# A helical minibinder against a SnoaL-like polyketide cyclase

The starting design is a 91-residue minibinder that lays its third helix across a SnoaL-like polyketide cyclase from Actinomycetota. All structures and binding outcomes described here come from computation, not measurement.

Target sequence: MEDTVTPGTSTGTSTPSSDREAATALVTSWLNLWNGDYAIAEKIISESNRVHAAMFDGGDGSAVGGVSGMVSFVTQMRSLSSDLVFSIEVGPIIDGDHVVVRWVAKGHYGGGMPGAGAAVGTALAFRGVDILRVADGQVVEYWLNADTLDLMAQLQVGAS

Starting binder sequence: SEEERAFRRLSPRQQRLARRFVRRADRALDEAEASGSPVLMALFWFQFQGGADGLGLRLEALPDANVDAAERFVRGFKERVERRVDAFFAR

Predicted complex (target, then binder):
Amino acid sequence: MEDTVTPGTSTGTSTPSSDREAATALVTSWLNLWNGDYAIAEKIISESNRVHAAMFDGGDGSAVGGVSGMVSFVTQMRSLSSDLVFSIEVGPIIDGDHVVVRWVAKGHYGGGMPGAGAAVGTALAFRGVDILRVADGQVVEYWLNADTLDLMAQLQVGAS
Amino acid sequence: SEEERAFRRLSPRQQRLARRFVRRADRALDEAEASGSPVLMALFWFQFQGGADGLGLRLEALPDANVDAAERFVRGFKERVERRVDAFFAR
Repeated sequence: MEDTVTPGTSTGTSTPSSDREAATALVTSWLNLWNGDYAIAEKIISESNRVHAAMFDGGDGSAVGGVSGMVSFVTQMRSLSSDLVFSIEVGPIIDGDHVVVRWVAKGHYGGGMPGAGAAVGTALAFRGVDILRVADGQVVEYWLNADTLDLMAQLQVGAS
Repeated sequence: SEEERAFRRLSPRQQRLARRFVRRADRALDEAEASGSPVLMALFWFQFQGGADGLGLRLEALPDANVDAAERFVRGFKERVERRVDAFFAR
């Protein structure tokens, strides 16, 4: 058993361990944003950020890009539940400049969804996946897939 | 309507952005309504709320923005859409 170490592997360039630490820190800040710390968006969201999410008109989400678009997007998700908490269920999974997390959001329904049969105070737990492309410590591209039909079922939309 | 009155007060750049967004939203609302699906209508409304708030921020960030008009426009626009969504679920 011989541990052969090559000195001088890297200084001033990213290594897998350094990239993982940076990605983990970014994911922590990303969760802080989703948990209501909107001021952090100016630090971690690129003004060129593009969002890929299901849109009301079938569009690609490009209208919600940038810092202000991202804050607006997060604010809408949080409007369902004032105590909503996002946490990581799986990940981060890191490959190059892409970071993937599976999250869970838990809270209690605050009302305001038309067609919902669920009472105010109903416990909510729904999940999704964020794929982030990162450059210079900022999110430059974001793909969202969320279990929105599960959320609608928990809110009893269309139940009479 | 307050939406119509506020729209006329928007700057030309604000009007172009708002008109494009409203056309897309009204088309999507029409489609959700025609589907008859409570789930599709609820998904439309959920996604629409975020989009409309984002529109408001974009309108206020434009050069020569009339901020008061932008705020009133988005409020009136959201109220008009909400009335149709509420009517859909009242049936």

On helix 3, binder F46 sits among target Q76, M77, L80 and M113, while binder Q47 hydrogen-bonds to the loop carrying target F56. Binder F21, A25 and F44 gather around that target phenylalanine. At another loop, binder W45, V85 and F89 meet target P114.

## Step 1: Q47V

Incorporating Q47V is predicted to reduce affinity. Valine still rests against target M55 and F56, but cannot make glutamine's hydrogen bonds to the backbone of target A54 and F56. This loop seems to prefer a longer side chain with a polar tip.

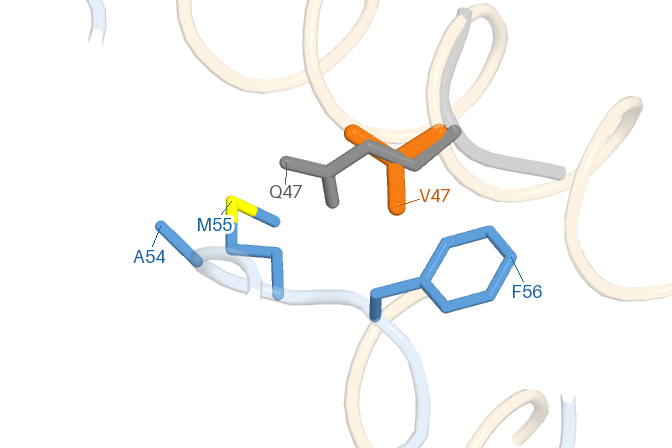
Q47V beside target A54, M55 and F56, with the old side chain gray, the new one orange and target residues blue. Dashes in these pictures mark polar contacts in a single prediction; the text follows the consensus of the predictions, so the two can differ.

## Step 2: R24H and F46D

Within the binder, the R24H and F46D changes sharply decrease predicted affinity. R24 originally meets target D57, and F46 occupies a largely nonpolar patch where a carboxylate would be costly to bury. The variant cannot be placed reliably, and neither mutation can be blamed alone.

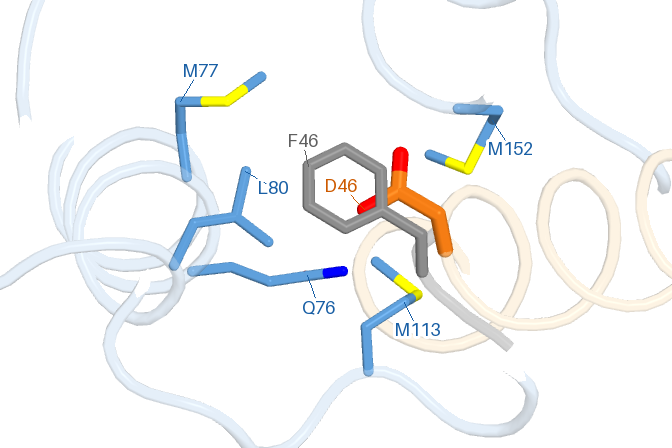
F46D with target Q76, M77, L80, M113 and M152.

## Step 3: F46A

Relative to the best design so far, still the starting one, F46A probably binds far worse. Its position on the target is again uncertain. Alanine adds no charge, so losing the ring's nonpolar bulk against target M77, L80 and M113 appears sufficient to undermine the interface.

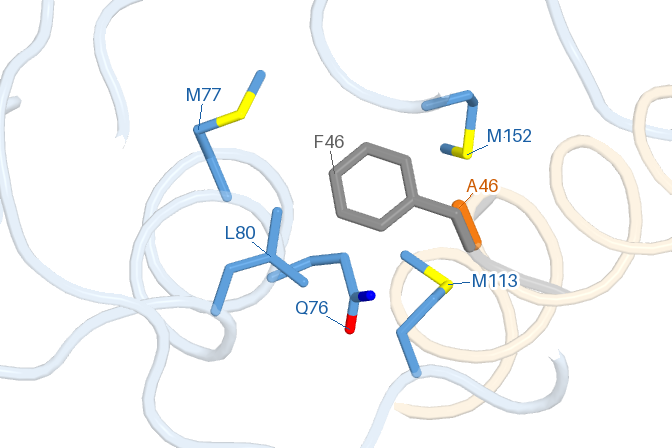
F46A, overlaid on the earlier design's pose, with target Q76, M77, L80, M113 and M152.

## Step 4: D53N

In this model, D53N appears to leave the binder better at binding the target, and it is carried forward. Both side chains only graze target S72 and Q76 from helix 3. A neutral amide may tolerate partial burial better than a charge, though the contacts show no clear cause.

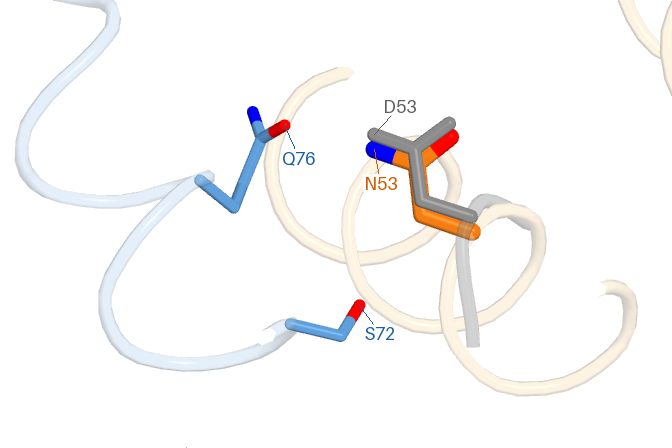
D53N beside target S72 and Q76.

## Step 5: L40D

In the L40D variant, predicted binding is about as strong as in the best design so far. Neither residue at this helix 3 position keeps in contact with the target, which may explain the tolerance, although binder Q49 loses its packing against target Q76. Leucine stays.

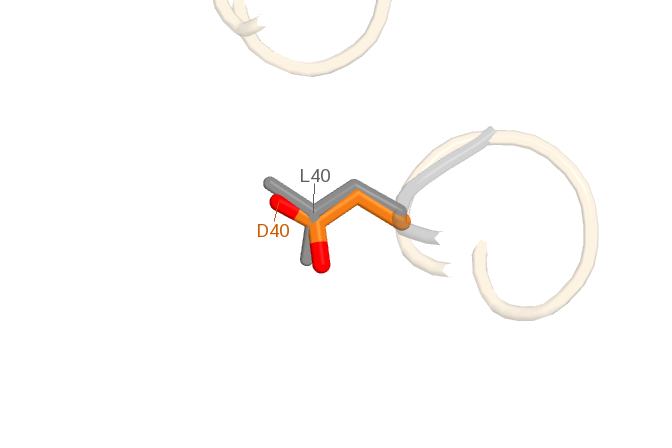
L40D, with no target residue near enough to draw.

## Step 6: F21V and F46M

Incorporating F21V and F46M is expected to leave affinity about the same, and the pair is not kept. On helix 2, valine only brushes target F56. Methionine keeps target M113 and trades target M77 and L80 for M152, suggesting that a flexible nonpolar chain can stand in for the ring.

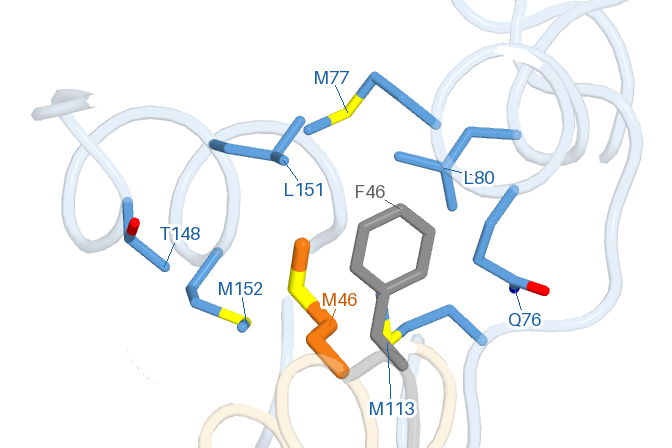
F46M with target Q76, M77, L80, M113, T148, L151 and M152.

## Step 7: F21V

Within the binder, F21V alone decreases predicted affinity. The aromatic contact with target F56 gives way to a faint touch on target A63, a plausible cause of the loss. By inference, F46M offsets this cost in the preceding pair.

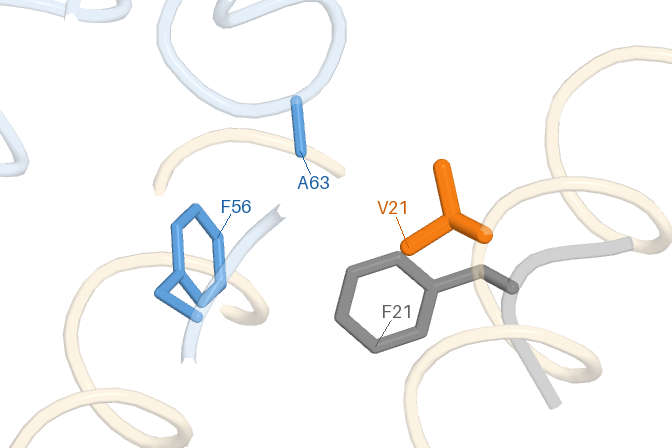
F21V near target F56 and A63.

## Step 8: G54F and E82D

Relative to the best design so far, the variant with G54F and E82D probably binds far better, and both are carried forward. Glycine on helix 3 scarcely reaches target S72, whereas phenylalanine lies against target G69 and F73. Position 82, on helix 4, has no lasting target contact before or after. Added nonpolar burial is a tempting explanation, but this step cannot separate the mutations.

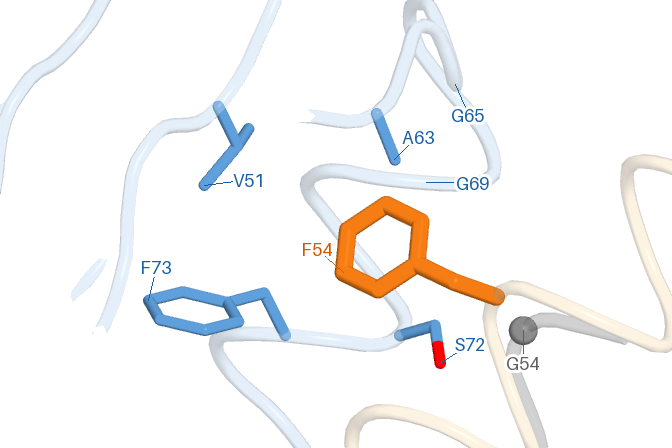
G54F with target V51, A63, G65, G69, S72 and F73.

## Step 9: A42L

In this model, A42L appears to make binding much worse. Alanine on helix 3 meets target V157, and leucine also reaches target M113, P114 and M152. The extra contacts may reflect crowding, with a larger side chain wedged where the helix needs to lie close.

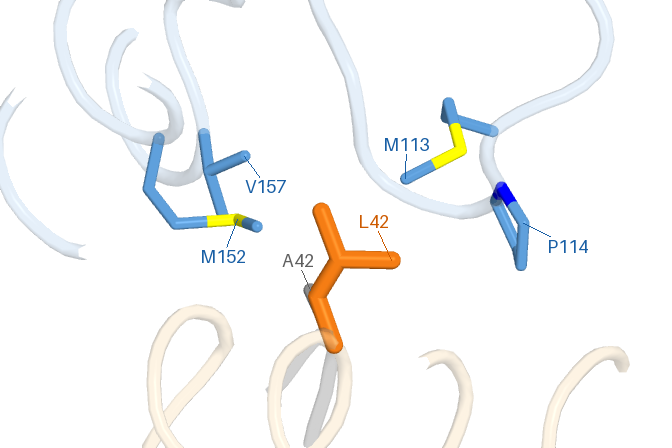
A42L among target M113, P114, M152 and V157.

## Step 10: F48Y

In the F48Y variant, the modelled bond with the target is weaker. Either ring touches target F56 from helix 3, but binder R24 loses its salt bridge to target D57, and binder Q47 loses target M55. The added hydroxyl may disturb the fit along this loop.

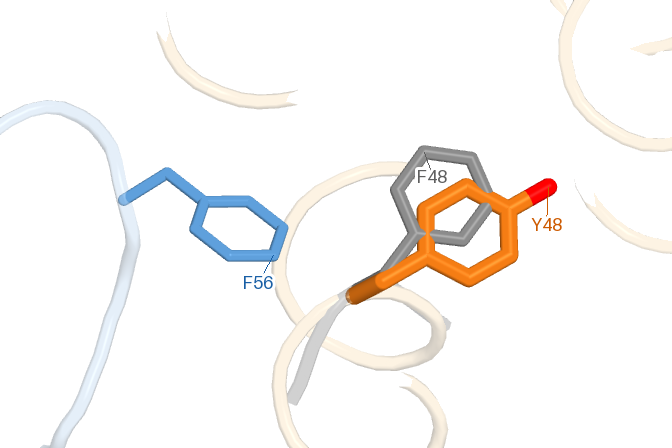
F48Y beside target F56.

## Step 11: Q49H

Incorporating Q49H is predicted to make little difference to affinity, so glutamine stays. Both polar side chains only skim target Q76 from helix 3, apparently leaving little to gain or lose.

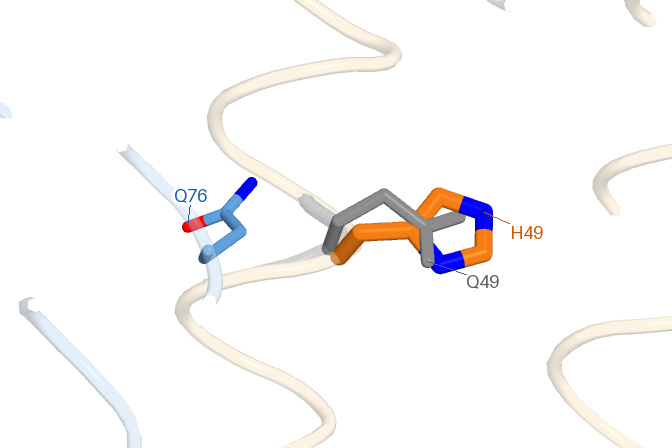
Q49H beside target Q76.

## Step 12: Q47P

Within the binder, the Q47P change lowers computed affinity. Glutamine here lies along target A54, M55 and F56, of which proline retains only F56. Proline also lacks a backbone amide hydrogen, so it may distort helix 3.

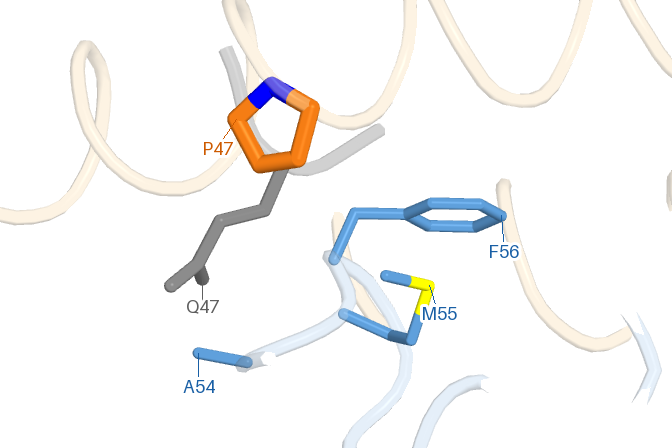
Q47P with target A54, M55 and F56.

## Step 13: V39I

Relative to the best design so far, V39I probably binds about the same and is not kept. Near the start of helix 3, both residues make only glancing contact with target L149 and V157, so the extra carbon likely buries little surface.

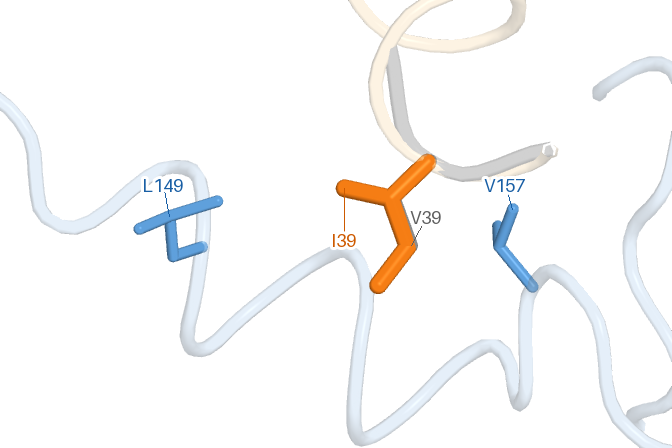
V39I near target L149 and V157.

## Step 14: F54G

In this model, F54G appears to leave binding no better or worse, although the contacts with target G69 and F73 vanish. F54 stays, but it cannot simply be credited with the gain in step 8. The result points toward the retained E82D, an effect the contacts do not explain.

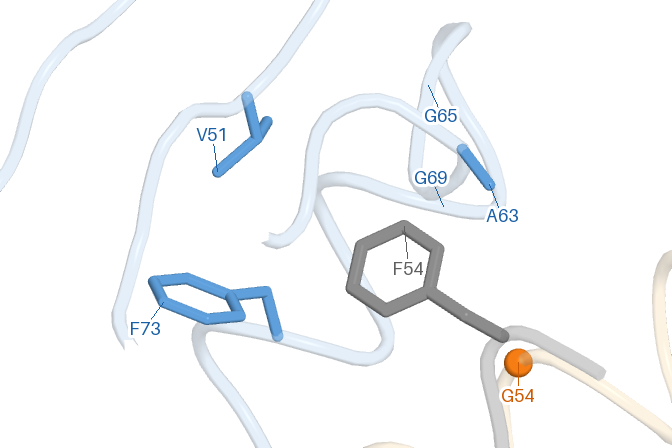
F54G with target V51, A63, G65, G69 and F73.

## Step 15: A28N

In the A28N variant, predicted binding is weaker than in the best design so far. Alanine on helix 2 nestles against target F56, while asparagine hydrogen-bonds to that residue's backbone. The bond may not repay the lost packing and the cost of stripping water from the amide.

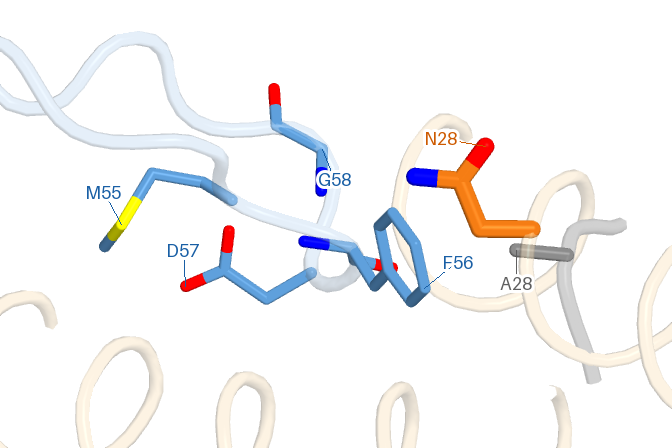
A28N beside target M55, F56, D57 and G58.

## Step 16: Q47R

Incorporating Q47R is not expected to alter affinity appreciably, and glutamine stays. Arginine preserves the contacts with target A54, M55 and F56. Set against valine and proline, it suggests that a long, helix-friendly side chain with a polar end suits this position.

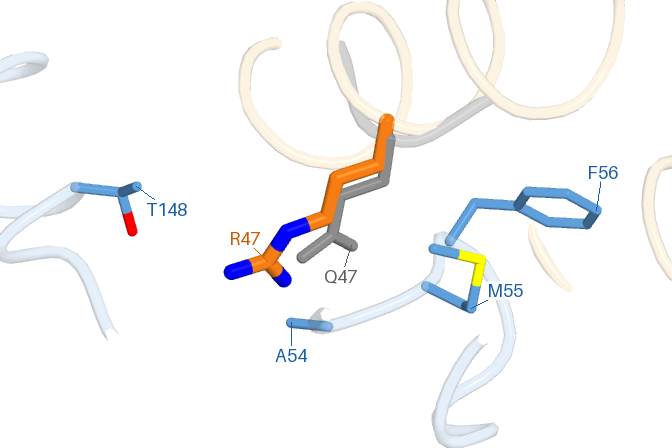
Q47R with target A54, M55, F56 and T148.

## Step 17: G50F

Within the binder, the G50F change increases predicted affinity, and it is kept. Glycine hardly reaches target Q76, whereas phenylalanine settles against target F73, Q76 and M77. One helical turn from binder F46, the ring probably fills a gap and extends the nonpolar cluster. Binder N53 also gains a hydrogen bond to target Q76.

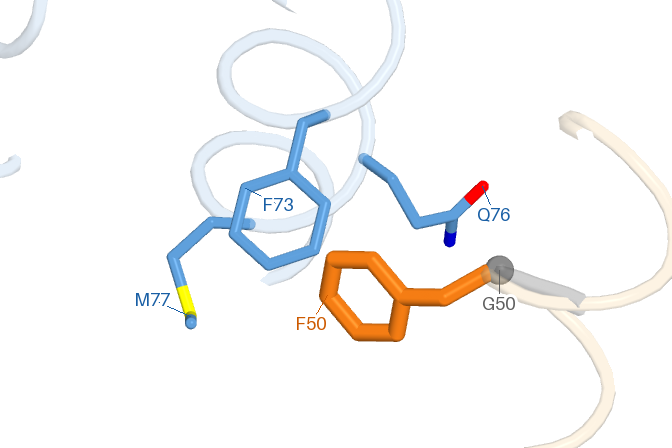
G50F with target F73, Q76 and M77.

## The final design

The best design overall carries G50F, D53N, G54F and E82D. It is predicted to bind far better than the start, with a confidently modelled interface.

Final binder sequence: SEEERAFRRLSPRQQRLARRFVRRADRALDEAEASGSPVLMALFWFQFQFGANFLGLRLEALPDANVDAAERFVRGFKERVDRRVDAFFAR

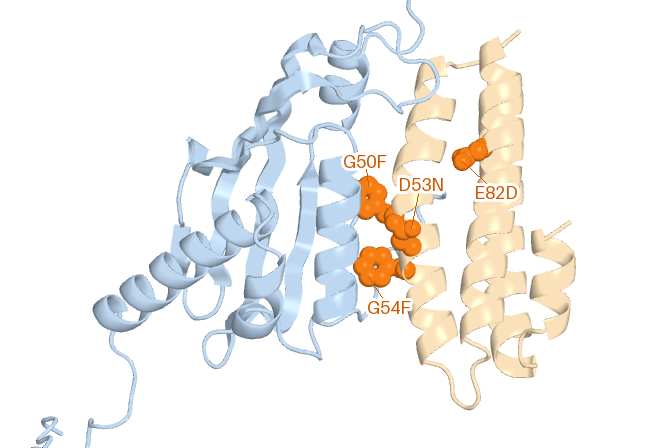
The final complex, with the target pale blue, the binder pale orange and side chains that differ from the start as orange spheres.

## What this target wants from a binder

The predictions favor a helix that presents large nonpolar side chains to the surface around target F73, M77 and M113: phenylalanine or perhaps methionine at binder position 46, and phenylalanine at 50. Around target F56, they favor phenylalanine at binder positions 21 and 48, alanine at 28, and glutamine or arginine at 47. Asparagine is preferred to aspartate at binder position 53. Binder F54 and D82 are favored as a pair, though the ring appears dispensable.

The predictions argue against cutting binder position 46 down to alanine or 21 to valine, adding bulk at 42, placing valine or proline at 47, and introducing polar groups at 28 or 48.